Biochemist: The target is a two-component response regulator from Croceitalea, possibly just one domain of it.

Target sequence: MKINKVYIIDDDLITQFGIKKLLSRVDPDCEVLQFENGKTALSGILADMEKDALPNVLFLDINMPIMDGWQFLEELVKLPIAQKLLINILTSSIDKYDQMKWKEYKMKSHHIIKYDNKPIYQIDIEQLLSVNIAS

The starting design is a 68-residue minibinder: NPPSPAEALMRRTFRALVERYRSPIEAGSLSRSSREMLRSLRRLDEAGPEELERIRALDALERARGLQ

Predicted structure:
């Protein structure tokens, strides 16, 4: 796939910088927007919906203040977004509750939802380019 | 070969980030995932072509350790 625009939604500045740096090695021209919680990210989605300028890739941390990643995802899947977004959920831990939530959202949303452990590496960014989000 | 403006900004931002976290880094208080992110980024910055293959192997090993 071609990456045009990316949201990085994570309150950890090291993770935000790291993902941005890894993206620049693969696609230095992609637009990157950074958010530190789900509430500001959701506001960004609403604004970009109105402009017909939605991201096609999101990196979504779960543990964030104000609005966490599951709360953000719940609001996102309610929105009337026809295009498929590639949503990469990031976690610092692997537990059954988060895996169950991930599977629930995969089932009830037309978006492509992946679940990855932190930190994210160059190989993970390269694998994004092999994802087909047609139709 | 001089860095592009975008590469120069990225390097300045990385140095500022390291300075902001200098005390937690020295005290060992960063999370494992944050420490590994910084190490991986430094290896990539220093890599020549030969090192890239070694870095991919190290990243894969650390990814497997994080899943344990």
């Amino acid at each position: 796939m071609k990456i045009n625009k990316v949201y990085i939604i994570d309150d950890d500045l090291i993770t935000q910088f790291g993902i941005k740096k890894l993206l620049s090695r693969v696609d230095p021209d992609c637009e990157v927007l950074q958010f530190e919680n789900g509430k500001t990210a959701l506001s960004g989605i609403l604004a970009d919906m109105e402009k017909d300028a939605l991201p096609n890739v999101l990196f979504l941390d779960i543990n964030m203040p104000i609005m966490d990643g599951w709360q953000f995802l719940e609001e996102l899947v309610k929105l009337p977004i026809a295009q498929k977004l590639l949503i990469n959920i990031l976690t610092s831990s692997i537990d059954k509750y988060d895996q169950m939530k991930w599977k629930e959202y995969k089932m009830k949303s037309h978006h492509i939802i992946k679940y990855d452990n932190k930190p994210i590496y160059q190989i993970d960014i390269e694998q994004l380019l092999s994802v087909n989000i047609a139709s | 070969n001089p860095p592009s403006p975008a590469e120069a900004l990225m390097r300045r931002t990385f140095r500022a980030l390291v300075e902001r976290y200098r005390s937690p880094i020295e005290a060992g208080s960063l999370s494992r995932s944050s420490r590994e992110m910084l190490r991986s980024l430094r290896r990539l910055d220093e890599a020549g072509p030969e090192e890239l293959e070694r870095i991919r192997a190290l990243d894969a090993l650390e990814r497997a350790r994080g899943l344990q």

Where does it sit?

Structural biologist: On a largely hydrophobic helical surface around target I14 and F17, bordered by K21, R25 and a loop bearing P119 and Y121. Every structure and outcome here is computed, and none is measured.

Biochemist: Does M10D/S34L/S40I reduce the binder's affinity?

Structural biologist: Yes, predicted affinity decreases. Originally, binder M10 lies against target F17, K20 and K21, binder S34 hydrogen-bonds to target D12, and binder S40 touches target Y121. The variant cannot be placed reliably, so the cause is unclear and the start remains the working design.

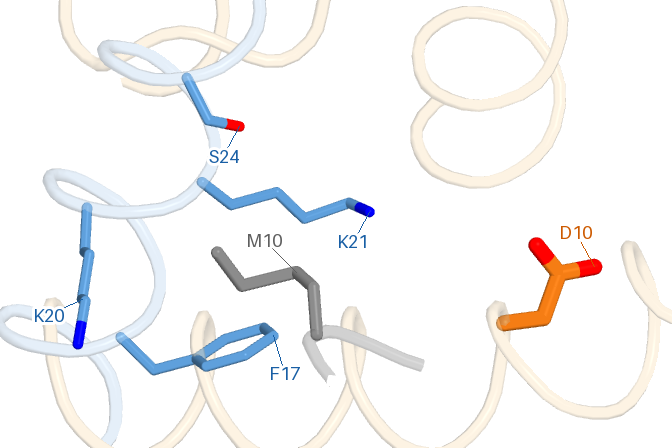
M10D overlaid on the earlier pose near target F17, K20 and K21, with the old side chain gray, the new one orange and target residues blue. Each close-up shows one of several predicted models, with close polar atoms joined by dashes; some don't hold up in repeat predictions, and the text doesn't count them.

Biochemist: Should I expect V18L/S31P/R54G to boost binding?

Structural biologist: Yes, a boost is predicted, and this becomes the working design. None of these positions holds a steady target contact before or after, so contacts don't explain it. Proline might stiffen the binder's loop leading into helix 2.

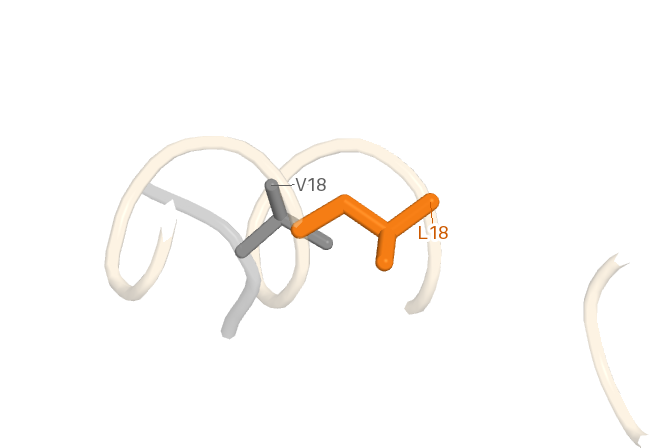
V18L, with no target residue close enough to draw.

Biochemist: Would Y21N/S34L count as affinity-maturing?

Structural biologist: No, it sharply erodes predicted affinity. Binder Y21 in helix 1 and S34 in helix 2 both touch target I14 in the working design, while the variant has no dependable pose. Asparagine may cover that hydrophobic side chain less well than an aromatic ring does.

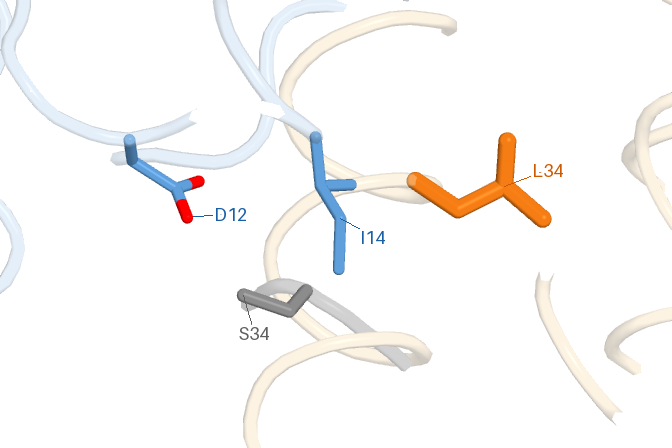
S34L overlaid on the earlier pose near target D12 and I14.

Biochemist: Does R11Q/S34L weaken or strengthen the association?

Structural biologist: It greatly weakens the modelled association, leaving the placement uncertain. Binder R11 has no steady target partner, so suspicion falls on leucine crowding the serine's spot beside target I14, though S34L isn't isolated.

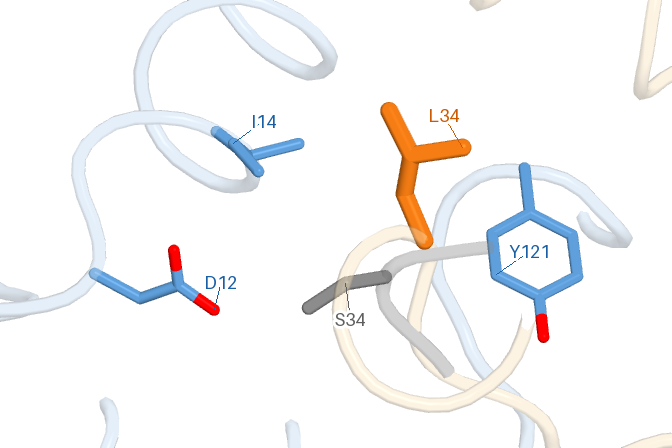
S34L with target D12, I14 and Y121.

Biochemist: How would S34L/S40I change engagement?

Structural biologist: Predicted engagement is much weaker, with no convincing pose. These helix 2 serines meet target I14 and Y121, respectively. Larger hydrophobic side chains suit such partners chemically, but may lack room here.

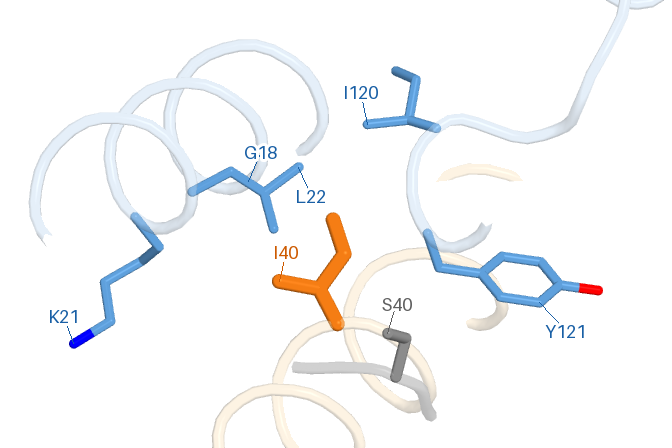
S40I with target L22, I120 and Y121.

Biochemist: Does R20K/R56F reduce affinity?

Structural biologist: Yes, computed affinity falls steeply. Binder R20 only grazes target L13, but binder R56 in helix 3 forms a salt bridge with target E126. Phenylalanine cannot supply that charge, which may matter, although the new arrangement is unresolved.

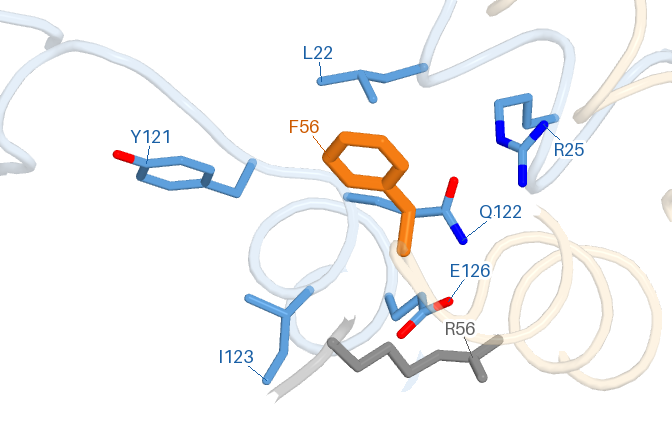
R56F overlaid on the earlier pose near target I123 and E126.

Biochemist: Should I expect a boost from S34F/L44Y?

Structural biologist: No, expect a large decline. Binder S34 adjoins target I14, and binder L44 rests against target R25 and Q122. Two aromatic rings may be too bulky for this face of helix 2, but there is no trustworthy pose to confirm it.

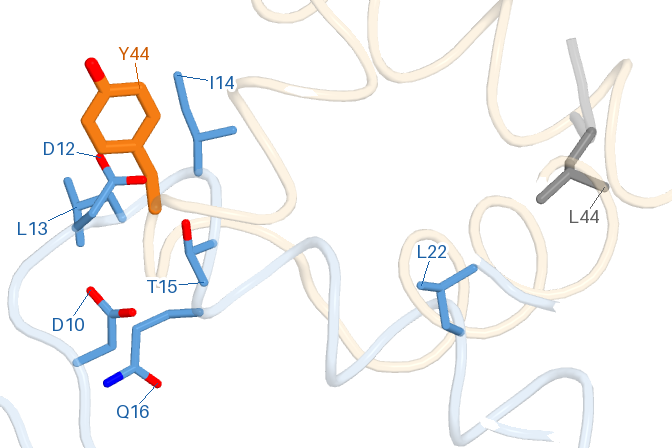
L44Y overlaid on the earlier pose, with target D12, L13, I14 and L22.

Biochemist: Would L30Y/R63K mature affinity?

Structural biologist: No, predicted affinity erodes badly, and the docking becomes uncertain. The binder's loop residue L30 covers target I14, while binder R63 touches target Y121 and pairs with target D124. Lysine keeps the charge but has less reach, and tyrosine may fit the loop poorly.

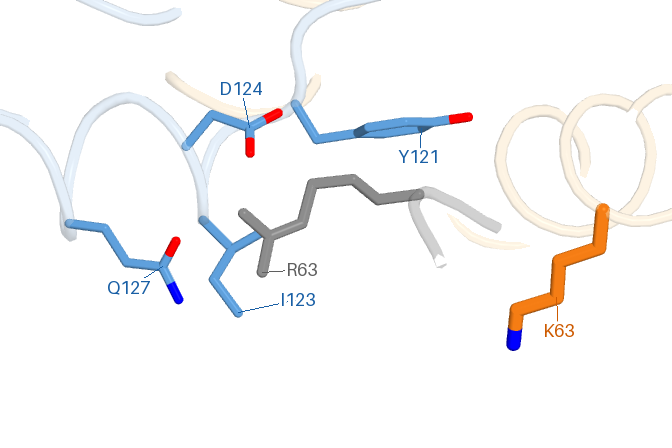
R63K overlaid on the earlier pose near target Y121 and D124.

Biochemist: Does M37L/L38I weaken or strengthen the association?

Structural biologist: It weakens it greatly in the prediction, with no reliable placement. Binder M37 spans target I14, G18, P119 and I120, and binder L38 also meets target I14. Both replacements stay hydrophobic but alter branching, suggesting that shape matters in the middle of helix 2.

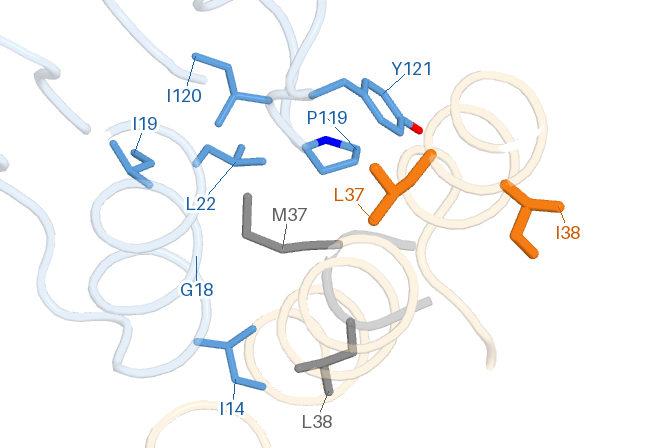
M37L/L38I overlaid on the earlier pose near target I14, G18, P119 and I120.

Biochemist: How would L17E/D45W change engagement?

Structural biologist: It weakens predicted engagement. Binder E17 keeps the leucine's contact with target F17 and gains a salt bridge to target K21. Binder position 45 loses its own bridge to that lysine, and the tryptophan merely brushes target R25. Binder M10 and T13 also come away from target F17, losses that new contacts by binder L38 and R63 apparently don't offset.

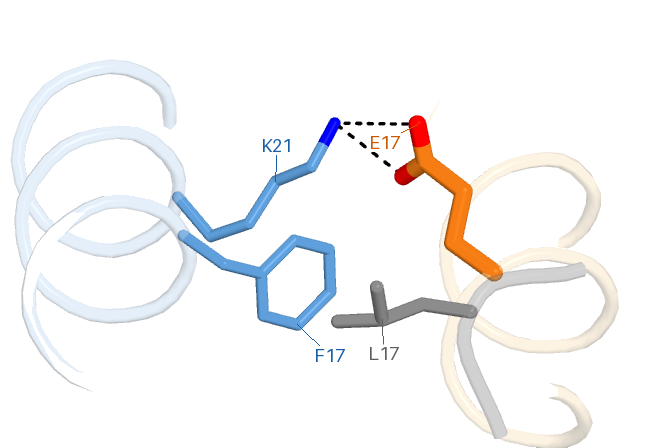
L17E with target F17 and K21, the old binder overlaid on the new pose.

Biochemist: Does A27S/S40I/E53A lower affinity?

Structural biologist: Yes, predicted affinity drops sharply, and no clear pose emerges. Of the original residues, only binder S40 has a steady partner, target Y121. That makes isoleucine a suspect, although the other replacements could affect the binder's own helices.

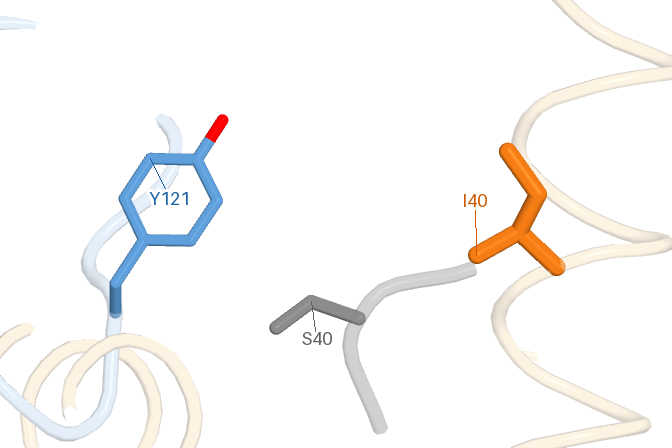
S40I overlaid on the earlier pose beside target Y121.

Biochemist: Should I expect R32P/L44F to boost binding?

Structural biologist: No, expect a steep decline. Binder R32 has no lasting target contact, but proline could distort helix 2. Phenylalanine might also fit poorly where binder L44 meets target R25 and Q122. The pose is too uncertain to tell.

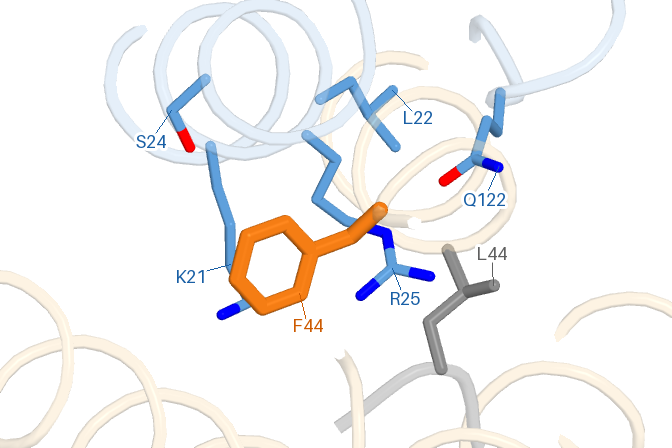
L44F overlaid on the earlier pose near target R25 and Q122.

Biochemist: Would F14L/D45N/D59S be affinity-maturing?

Structural biologist: No, computed affinity erodes severely, without a credible pose. In the working design, binder F14 lies against target F17 and K21, binder D45 pairs with that lysine, and binder D59 touches target Y121. The variant removes a ring and two negative charges, any of which could matter.

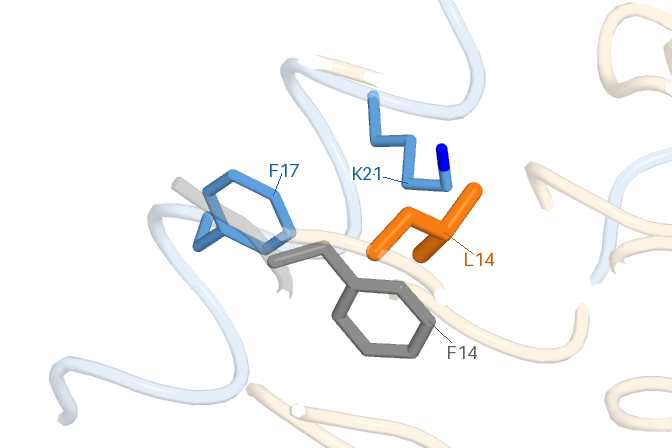
F14L overlaid on the earlier pose near target F17 and K21.

Biochemist: Does M10D/D45I weaken or strengthen the association?

Structural biologist: It greatly strengthens the predicted association and becomes the working design. Binder D10 in helix 1 keeps methionine's contacts with target F17 and K21, drops target K20, and adds a salt bridge to target K21. Binder I45 gives up the aspartate's bridge to that lysine and settles against target F17.

The bridge thus changes helices while the aromatic ring gains a hydrophobic neighbor. This may explain why M10D fares differently here than alongside S34L/S40I, but neither replacement earns sole credit. Elsewhere, binder L17 reaches target L13 and binder Y21 hydrogen-bonds to its backbone, while some contacts lapse, including binder F14 with target F17.

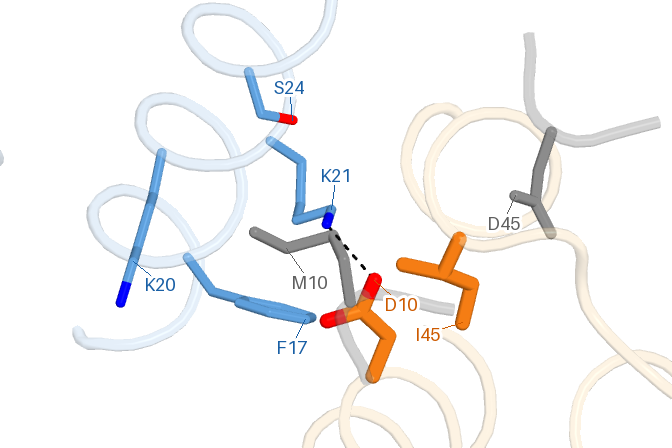
M10D/D45I with target F17, K20, K21 and S24.

Biochemist: How would S34L/R43E change engagement?

Structural biologist: Modelled engagement is far weaker, and the binder sits differently. Binder position 34 trades its hydrogen bond to target D12 for contact with target Y121, and position 43 loses a glancing touch on target R25. Leucine's lack of a hydroxyl may contribute to the shift.

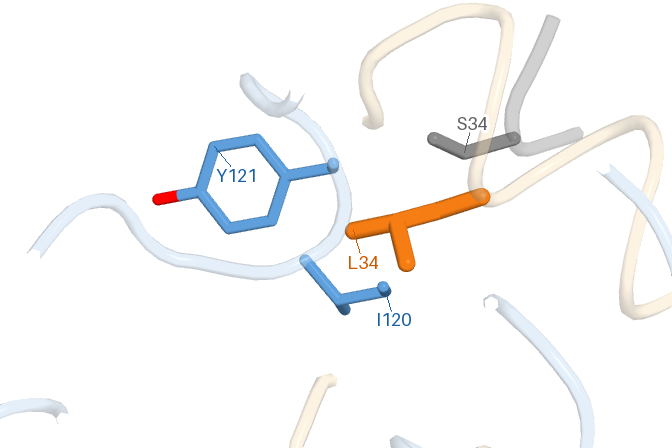
S34L with target I120 and Y121, the old binder overlaid on the new pose.

Biochemist: Does A6E/L9A/S40I reduce affinity?

Structural biologist: Yes, predicted affinity decreases. Binder position 6, previously unpartnered, gains a salt bridge to target K21, and binder I40 rests on target Y121, which serine only skims. Binder position 9 has no steady contact either way, while binder L17 loses target I14. The contacts don't clearly explain the decline, and added ones evidently guarantee nothing.

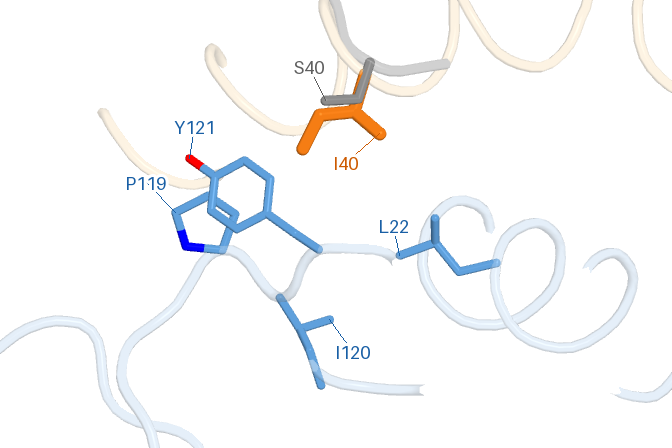
S40I with target L22, P119, I120 and Y121.

Biochemist: Should I expect Y21N/S34L to boost binding in this working design?

Structural biologist: No, expect a large decline, with no settled pose. Binder Y21 now touches target L13 and I14 and hydrogen-bonds to the former's backbone, while binder S34 bonds to target D12. Asparagine is probably too short to stand in for tyrosine, and leucine's side chain cannot hydrogen-bond.

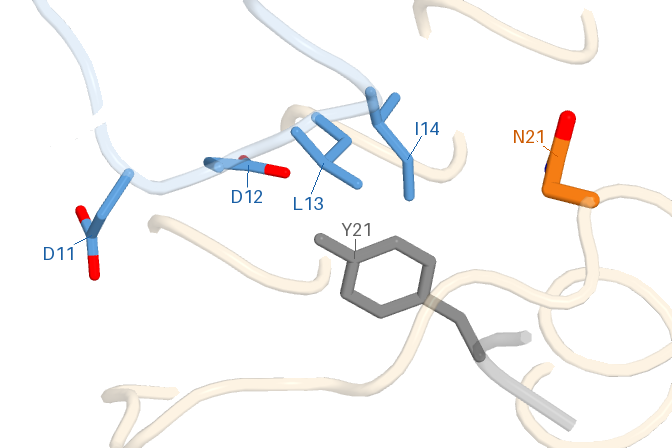
Y21N overlaid on the earlier pose near target D12, L13 and I14.

Biochemist: Which design is best overall?

Structural biologist: The one carrying V18L/S31P/R54G and M10D/D45I. It has a confidently modelled interface and is predicted to bind far better than the start.

Its sequence: NPPSPAEALDRRTFRALLERYRSPIEAGSLPRSSREMLRSLRRLIEAGPEELEGIRALDALERARGLQ

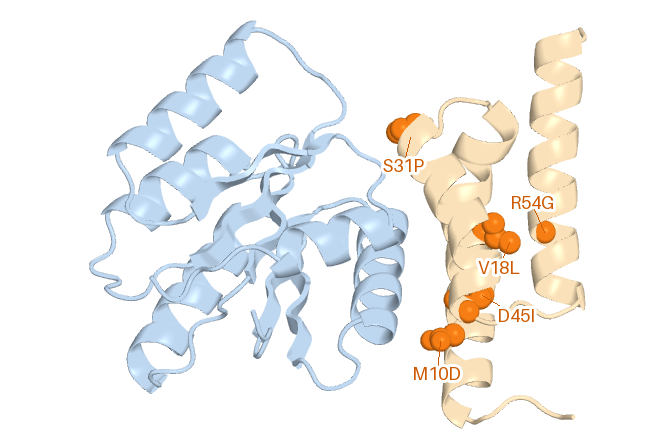
The final complex, with the target pale blue, the binder pale orange and side chains that differ from the start as orange spheres.

Biochemist: What does this target want from a binder?

Structural biologist: The predictions favor hydrophobic cover for target I14 and F17, supplied by binder L17, L30, M37, L38, L41 and I45, with binder L44 against target K21, L22 and R25. Around that core they favor well-placed polar groups: binder D10 for target K21, binder Y21 for the backbone of target L13, binder S34 for target D12, and binder E36 for target Y121.

Because the replacements come in groups, individual blame is tentative. The most consistent warning is to keep binder positions 34 and 40 small, since every variant enlarging either fares worse. The predictions also argue against aromatics at binder position 44, shortening its Y21, and reshaping its M37 and L38.